Side-chain preferences of a minibinder against a Thiothrix DjlA-domain protein

A protein surface that mixes hydrophobic and charged side chains poses a double problem: a binder has to cover the nonpolar atoms while leaving each charge either solvated or paired. The site examined here, on the co-chaperone DjlA N-terminal domain-containing protein from Thiothrix, was of this kind, with methionine, isoleucine and alanine lying among arginine and lysine along a helix.

Target sequence: MKKSALKQQEQLAKQIQNEALVRLMLLARYQDKKLSLSEQDAYNRSLQKIEWHSVTDVTMFTMREIASVRKALETTEKTEAFIHQQCLSFTSPEAKNQCLIVLKQIAAADKSDPRENQFIHQVEAALGLAHA

Starting sequence of the 75-residue minibinder: SKERIDALWDELDRLFAAYYAKKSAAPPEEYKRVFREFLLELKPIAQKLAALGDEDGFYLLKNANKLLAELAASD

Folding the sequences together gives this model.
């Protein structure tokens, strides 16, 4: 019976998506230079819902990825490449939709900012959902 | 200042890289010690960032303290 091997493969694929999602969630926080308590609460709530399947603790992963995200923001080209790379992890329509739901909740936790709207449009395009 | 904040983040990037290198080379019985030393090195950098108004500095400091408390409880 191959059920245990299939379950491990499913957990690995989900974990790759989880890591990509956390990177995009961090990037969403950086679109508005004023970090509000509402955005922090939305981020924390979303983080707590992630079923984490790695020996690296999610808190430790998140702390490390802050530096990676800040480097990605150094230029527009680096930001676009970073978003594209993370979006490759979301292959099913359901995974793509859940990614956008989470990012929109963080980006819109207070008041809309043109930078947050541009970020969401970039993610939509990278997911292949332009014109949606 | 932006330059000061950026320099502290470069220092953090080096600290993270050094931690993962040490953990990769260490036997499992050393993992807690290596991690604790890393967290103790992280805190002063995070404190400097927080003093400069970097919100991620507060986040790092809060989580470093939480993780240190969890390590102490696991002994």
């Amino acid at each position: 019976m191959k059920k245990s091997a299939l379950k491990q493969q499913e957990q690995l694929a989900k974990q790759i998506q989880n890591e990509a999602l956390v990177r995009l969630m961090l990037l969403a926080r950086y679109q508005d230079k004023k970090l509000s308590l509402s955005e922090q609460d939305a981020y924390n709530r979303s983080l707590q819902k992630i079923e984490w399947h790695s020996v690296t603790d999610v808190t430790m992963f998140t702390m490390r990825e802050i530096a990676s995200v800040r480097k990605a923001l150094e230029t527009t080209e680096k930001t676009e490449a970073f978003i594209h790379q993370q979006c490759l992890s979301f292959t099913s329509p359901e995974a793509k939709n859940q990614c956008l739901i989470v990012l929109k909740q963080i980006a819109a936790a207070d008041k809309s900012d043109p930078r947050e709207n541009q970020f969401i449009h970039q993610v939509e395009a990278a997911l292949g959902l332009a014109h949606a | 200042s932006k330059e000061r904040i950026d320099a502290l983040w470069d220092e953090l990037d080096r600290l993270f890289a050094a931690y993962y290198a040490k953990k990769s080379a260490a036997p499992p019985e050393e993992y807690k010690r290596v991690f604790r030393e890393f967290l103790l090195e992280l805190k002063p950098i995070a404190q400097k960032l927080a003093a400069l108004g970097d919100e991620d500095g507060f986040y790092l400091l809060k989580n470093a303290n939480k993780l240190l408390a969890e390590l102490a409880a696991s002994d």

All structures and binding effects described here were computed, and none was measured.

In the starting model, binder helix 1 presented Trp9, Phe16, Tyr19 and Tyr20 to the target, while helix 2 contributed Phe35, Phe38 and Leu42. Asp54 in the following loop and Glu55, Asp56, Tyr59, Leu60 and Asn63 in helix 3 completed the binder's side of the interface. Each round ranked a variant of the binder against the working design, meaning the best design up to that point.

1. The substitution p.Tyr20Trp greatly reduced predicted binding. Tyr20, in binder helix 1, had rested against target Arg64, whereas the variant could not be placed reliably on the target. The larger indole may have fitted poorly where the phenol had lain, and tyrosine was retained.

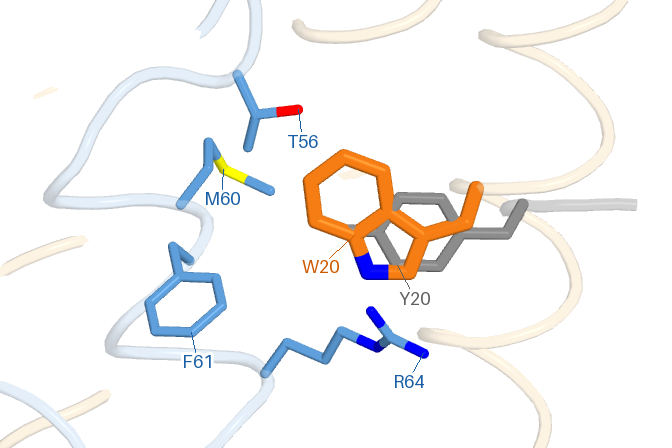
The substitution p.Tyr20Trp near target Met60 and Arg64, with the old side chain in gray, the new one in orange and target residues in blue. Throughout, dashed lines are the polar contacts of just the one model drawn; the discussion ignores those that don't recur across predictions.

2. With p.Asp10Ser + p.Phe38Leu + p.Asn63Asp, predicted binding was much weaker. Binder Phe38 had contacted target Met60, and binder Asn63 had contacted target Thr59, while Asp10 had no consistent partner. The variant gave no dependable complex and was dropped. Reduced cover of the methionine or the new charge in helix 3 could have been responsible, but the effects were not separable.

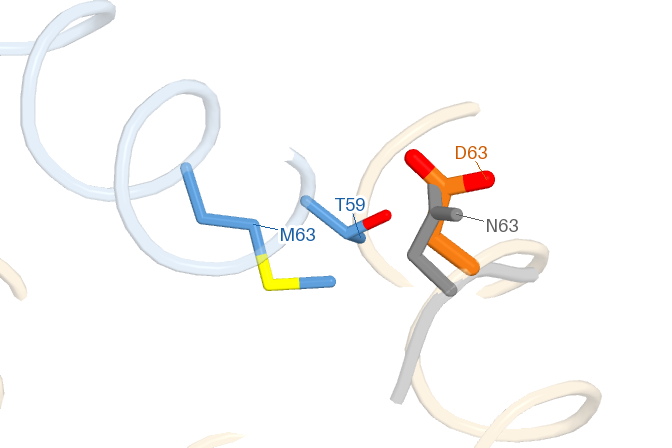
The substitution p.Asn63Asp beside target Thr59 and Met63.

3. The combination p.Asp13Leu + p.Phe16Tyr + p.Phe38Tyr underperformed severely in silico. Binder Phe16 had lain across target Met60, Met63 and Arg64, with Phe38 also on Met60, while binder Asp13 only grazed target Ala67 and Lys71. Both new tyrosines brought hydroxyl groups to a largely nonpolar region, a plausible penalty, although the binding mode was too uncertain to confirm it. None of the substitutions was kept.

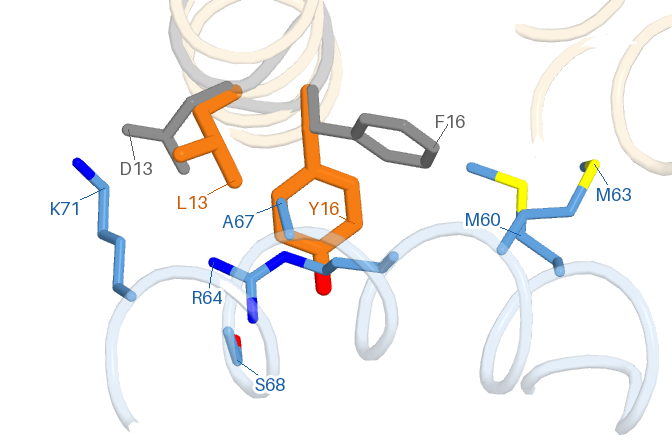
The substitutions p.Phe16Tyr and p.Asp13Leu, superimposed on the earlier design's pose, with target Met60, Met63, Arg64, Ala67 and Lys71.

4. Introducing p.Asp6Phe + p.Trp9Gln + p.Phe35Tyr was predicted to be very harmful. Binder Trp9 had covered target Ile66, Ala67 and Arg70, binder Phe35 had met target Met60, and binder Asp6 had only brushed target Arg70. No credible arrangement emerged, and the set was discarded. Loss of the ring at position 9 was one possible cause among the three changes.

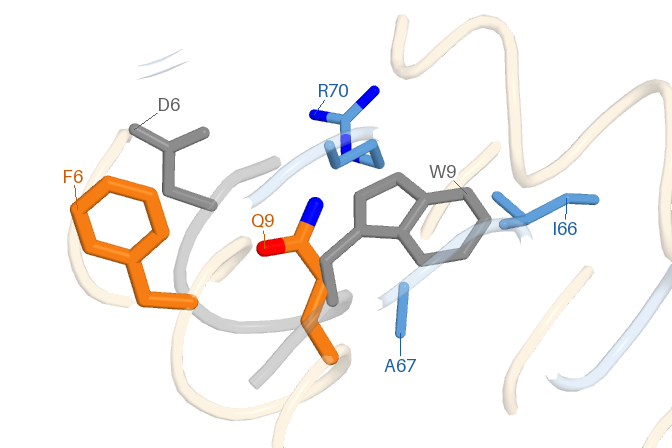
The substitutions p.Trp9Gln and p.Asp6Phe facing target Ile66, Ala67 and Arg70.

5. After p.Asp10Arg, predicted binding was essentially unchanged. Neither side chain at this helix 1 position held a persistent contact with the target, which probably explained why a charge reversal was tolerated. Asp10 stayed in the working design.

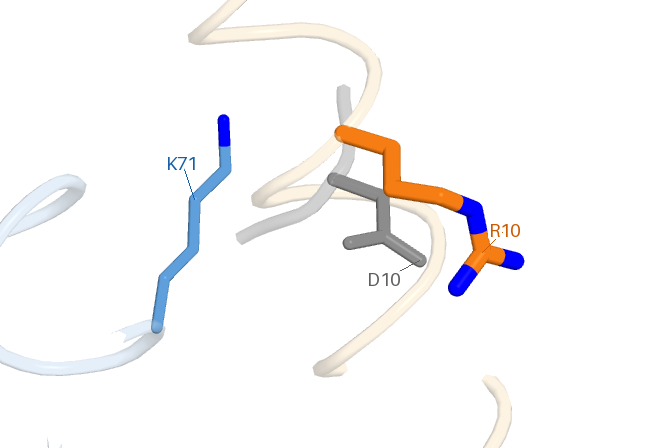
The substitution p.Asp10Arg shown with target Lys71.

6. The set p.Asp13Glu + p.Phe16Tyr + p.Tyr20Gln was predicted to impair binding severely. Binder Phe16 and Tyr20 had both leaned on target Arg64, and Phe16 also on the two methionines, whereas Asp13 was marginal. The variant lacked a well-defined position on the target and was rejected. It shared Tyr16 with round 3, which cast suspicion on that hydroxyl without isolating its effect.

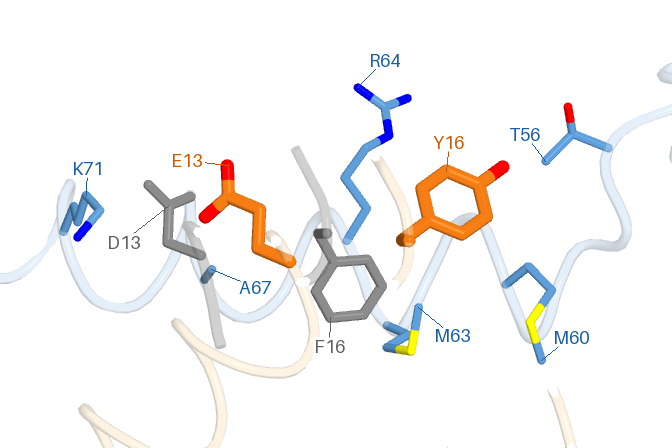
The substitutions p.Phe16Tyr and p.Asp13Glu alongside target Met60, Met63, Arg64, Ala67 and Lys71.

7. On its own, p.Phe38Tyr made predicted binding far weaker. The phenylalanine in binder helix 2 had sat against target Met60, and adding a single hydroxyl left no trustworthy model of the complex. Burial of a polar group without a partner, or simple crowding, was a reasonable inference. This substitution could by itself have accounted for round 3, and Phe38 was retained.

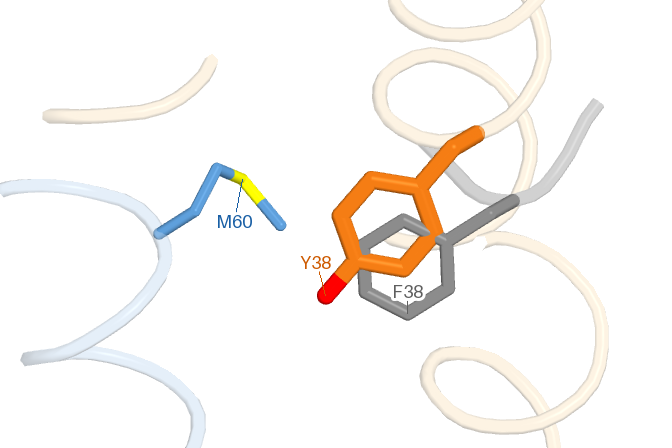
The substitution p.Phe38Tyr next to target Met60.

8. For p.Trp9Asp + p.Asp13Ser + p.Phe38Arg, predicted binding was sharply reduced. Charged groups replaced the binder rings that had covered target Ile66, Ala67 and Arg70 at one end of the site and Met60 at the other, while the peripheral Asp13 lost its charge. Desolvating charges against nonpolar surfaces is costly, which may explain why no convincing complex formed. The working design remained the starting sequence.

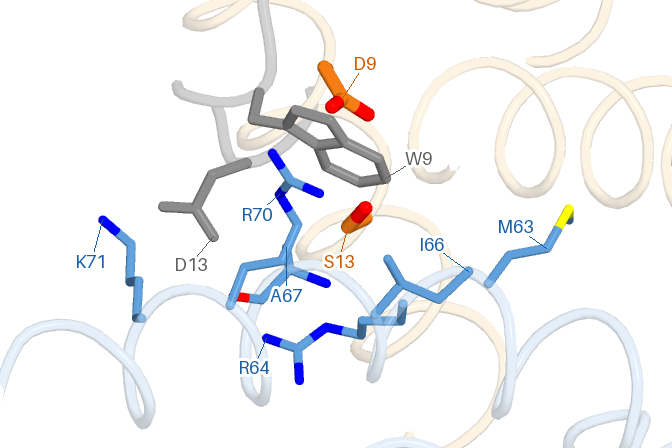
The substitutions p.Trp9Asp and p.Asp13Ser, overlaid on the earlier design's pose, with target Ile66, Ala67, Arg70 and Lys71.

9. The substitution p.Trp9Phe greatly improved predicted binding. In helix 1, phenylalanine contacted the same target residues as tryptophan had, namely Ile66, Ala67 and Arg70, and binder Leu60 now reached target Ile66 as well. The smaller ring may have preserved hydrophobic cover while letting helix 3 settle closer. This variant became the working design.

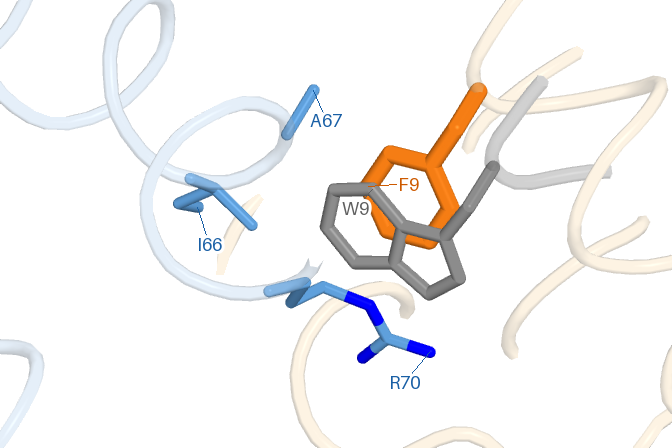
The substitution p.Trp9Phe against target Ile66, Ala67 and Arg70.

10. With p.Asp6Lys, predicted binding stayed about the same. Asp6 in binder helix 1 had no regular target partner, and the lysine made only glancing contact with target Glu74. The charges were complementary, but so slight an encounter apparently added little, and the substitution was not adopted in this round.

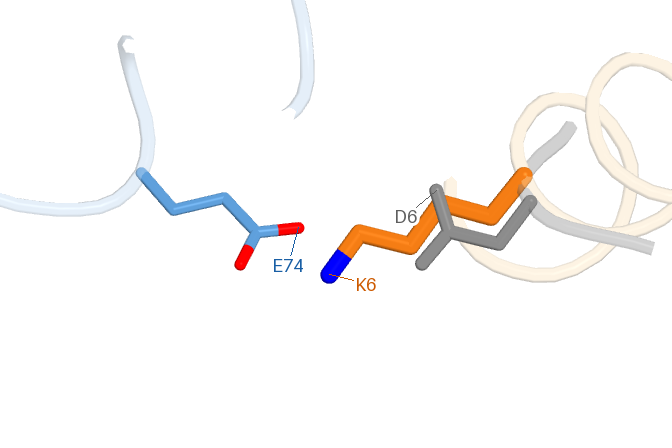
The substitution p.Asp6Lys near target Glu74.

11. The exchange p.Glu55Asp was predicted to be harmless but brought no gain. Glu55, at the start of binder helix 3, had touched the target loop residue Leu35 and hydrogen-bonded to its backbone. The shorter aspartate kept the packing and lost the bond, suggesting that the bond contributed little. Glu55 was left in place.

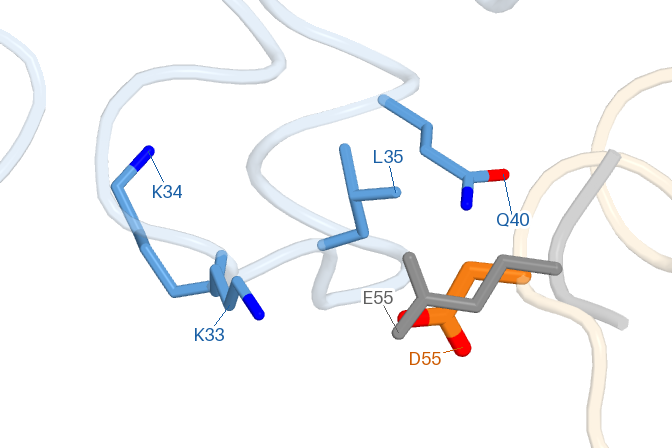
The substitution p.Glu55Asp with target Lys33, Lys34, Leu35 and Gln40.

12. The variant p.Phe16Leu + p.Phe38Leu + p.Glu55Phe underperformed the working design by a wide margin in silico. Binder Leu16 still met target Arg64 but no longer reached Met60 or Met63, and binder Leu42 also lost target Met63. Leu38 stayed on target Met60, while Phe55 touched target Leu35 and Gln40. New contacts from binder Asn63 to target Met63 and from binder Leu67 to target Thr59 did not compensate. Thinner cover of the methionines seemed the likeliest cause, although no single substitution could be blamed, and all were discarded.

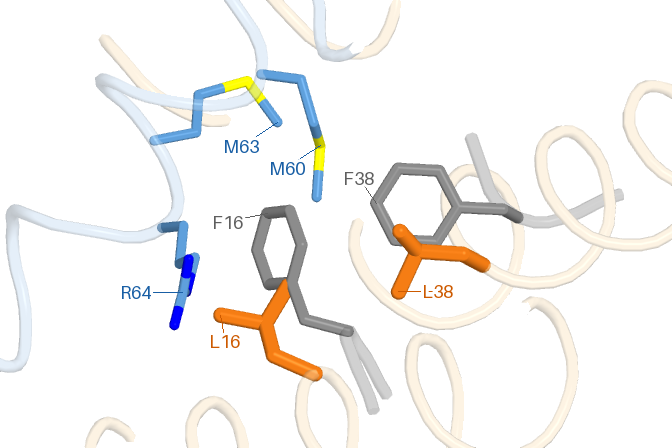
The substitutions p.Phe16Leu and p.Phe38Leu around target Met60, Met63 and Arg64.

13. Introducing p.Leu60Phe left predicted binding effectively unchanged. Both side chains at this helix 3 position lay against target Met63 and Ile66. Binder Tyr59 and Asn63 gained contact with target Met63, while binder Asp56 lost its packing against target Tyr30. The site appeared to accommodate the ring without net benefit, so Leu60 was kept.

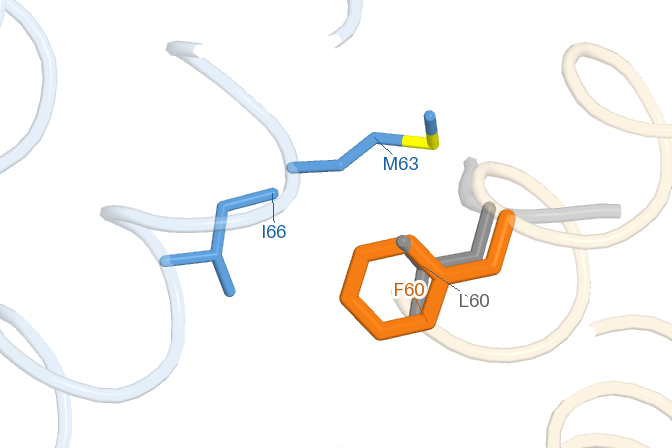
The substitution p.Leu60Phe beside target Met63 and Ile66.

14. After p.Leu67Tyr, predicted binding was stronger. Leu67 in binder helix 3 had only skimmed target Thr59, Met60 and Met63. Tyrosine packed against Thr59 and Met60 and formed a hydrogen bond to Asp57 in the adjoining target loop, while target Met63 exchanged its contact with binder Leu42 for one with Asn63. A ring tipped with a hydroxyl probably suited this boundary between nonpolar and acidic surface. Tyr67 was carried forward with Phe9.

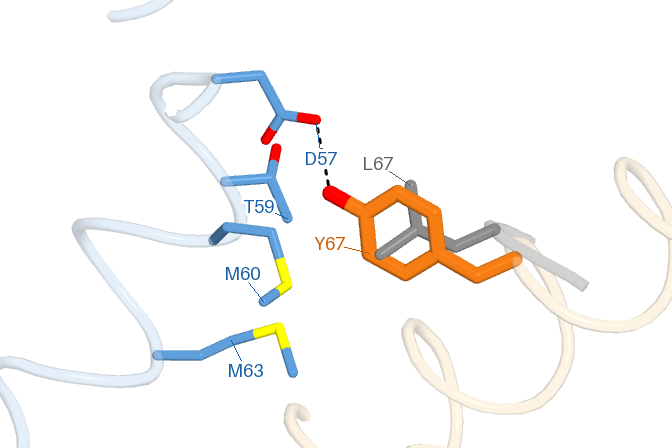
The substitution p.Leu67Tyr among target Asp57, Thr59, Met60 and Met63.

15. The substitution p.Leu60Ile had no appreciable effect on predicted binding. Isoleucine preserved the contacts with target Met63 and Ile66, consistent with a position that accepted hydrophobic side chains of several shapes. The working design was not altered.

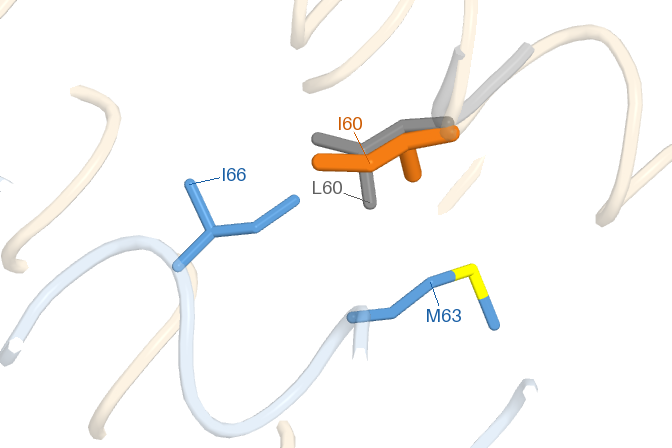
The substitution p.Leu60Ile facing target Met63 and Ile66.

16. Together, p.Ser24Arg + p.Glu55Asp + p.Leu60Ile roughly matched the working design in silico. Binder position 24, in helix 1, engaged the target with neither side chain. Asp55 maintained contact with target Leu35, as did Ile60 with target Met63 and Ile66, although binder Tyr59 slipped off Ile66. The result agreed with rounds 11 and 15, and nothing was carried forward.

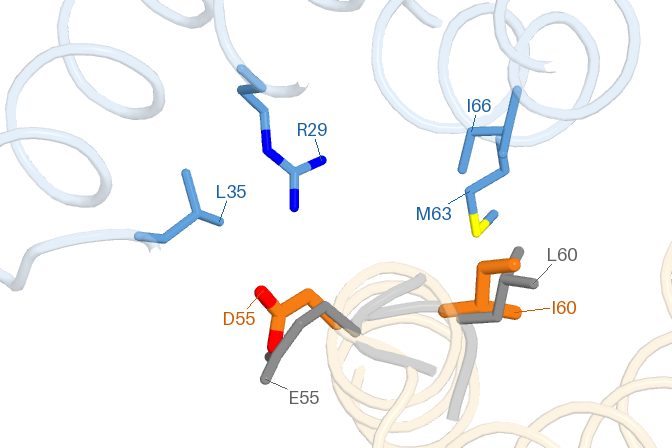
The substitutions p.Leu60Ile and p.Glu55Asp with target Arg29, Leu35, Met63 and Ile66.

17. The combination p.Asp6Lys + p.Leu12Asp + p.Asp13Glu was predicted to improve binding. In binder helix 1, positions 6 and 12 had lacked stable partners; Lys6 now formed a salt bridge with target Glu74, and Asp12 lightly touched target Ala67. Binder Asp13 had by this stage paired with target Lys71, and the longer Glu13 kept that bridge while also packing against Ala67 and Lys71. Binder Phe38 lost contact with target Met60. Better pairing along the charged end of the target helix was a plausible explanation, but credit could not be assigned, particularly as Lys6 alone had been neutral in round 10. All three substitutions entered the working design.

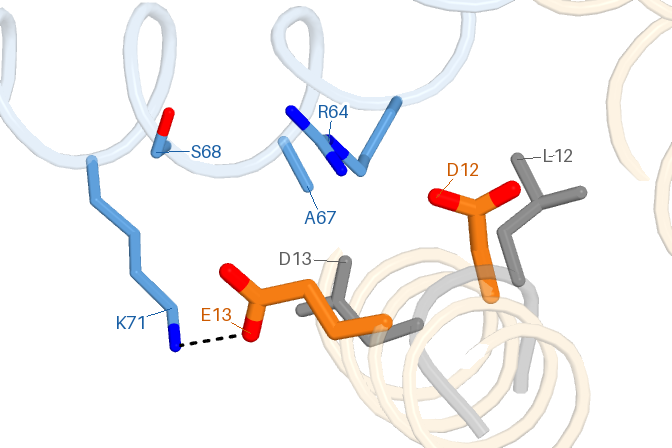
The substitutions p.Asp13Glu and p.Leu12Asp near target Arg64, Ala67, Ser68 and Lys71.

18. With p.Asp56Phe, predicted binding was reduced. Asp56 in binder helix 3 had packed against target Tyr30 and Ile66, hydrogen-bonded to Tyr30 and formed a salt bridge with Arg70. Phenylalanine touched the same residues but could make neither polar interaction. A salt bridge between binder Asp10 and target Lys71 also disappeared. These losses apparently outweighed new contacts from binder Glu55 to target Tyr30 and from binder Tyr67 to target Met63 and the Met60 backbone. Asp56 was retained.

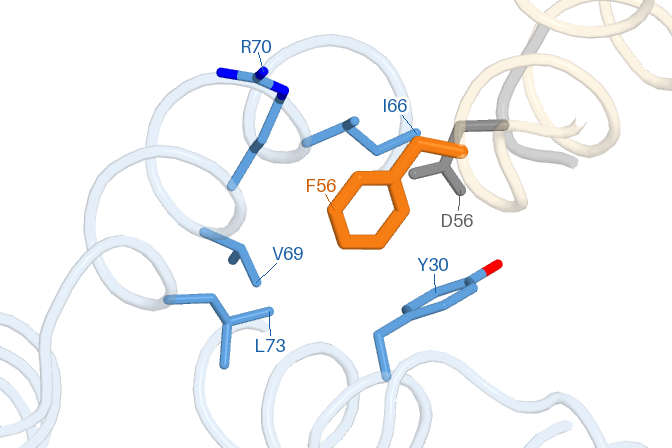
The substitution p.Asp56Phe surrounded by target Tyr30, Ile66, Val69, Arg70 and Leu73.

The best design overall was that of round 17, which carried p.Asp6Lys + p.Trp9Phe + p.Leu12Asp + p.Asp13Glu + p.Leu67Tyr. Its complex was modelled with confidence, and its predicted binding was far stronger than that of the starting design.

Final sequence: SKERIKALFDEDERLFAAYYAKKSAAPPEEYKRVFREFLLELKPIAQKLAALGDEDGFYLLKNANKYLAELAASD

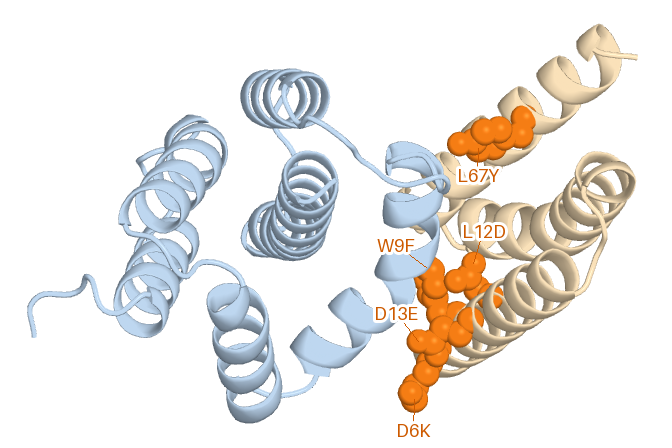
The whole final complex, with the target in pale blue, the binder in pale orange and the side chains that differ from the start as orange spheres.

Taken together, the predictions favored a binder that covered the nonpolar face of the target helix with closely fitted aromatic rings. At binder position 9, over target Ile66, Ala67 and Arg70, phenylalanine was much preferred to tryptophan. Binder Phe16, Tyr19, Tyr20 and Phe35 covered the patch formed by target Met60, Met63 and Arg64, while binder Tyr59, Leu60 and Asn63 lined the stretch from target Thr59 to Ile66. Leucine, isoleucine and phenylalanine served about equally at binder position 60, as did either acidic residue at 55.

Around this core, the predictions favored polar groups with a partner in reach. These were tyrosine at binder position 67 for target Asp57, and aspartate at 56 for target Tyr30 and Arg70, with binder Asp54 also pairing with that arginine. The best model further matched binder Lys6 to target Glu74 and binder Asp10 and Glu13 to target Lys71, although Lys6 and Glu13 were predicted to help only as a set with Asp12.

The computed results argued directly against tryptophan at binder position 20, tyrosine at 38 and phenylalanine at 56. More tentatively, because the evidence came from combined substitutions, they disfavored polar or charged residues at position 9 and replacement of Phe16 by leucine or tyrosine.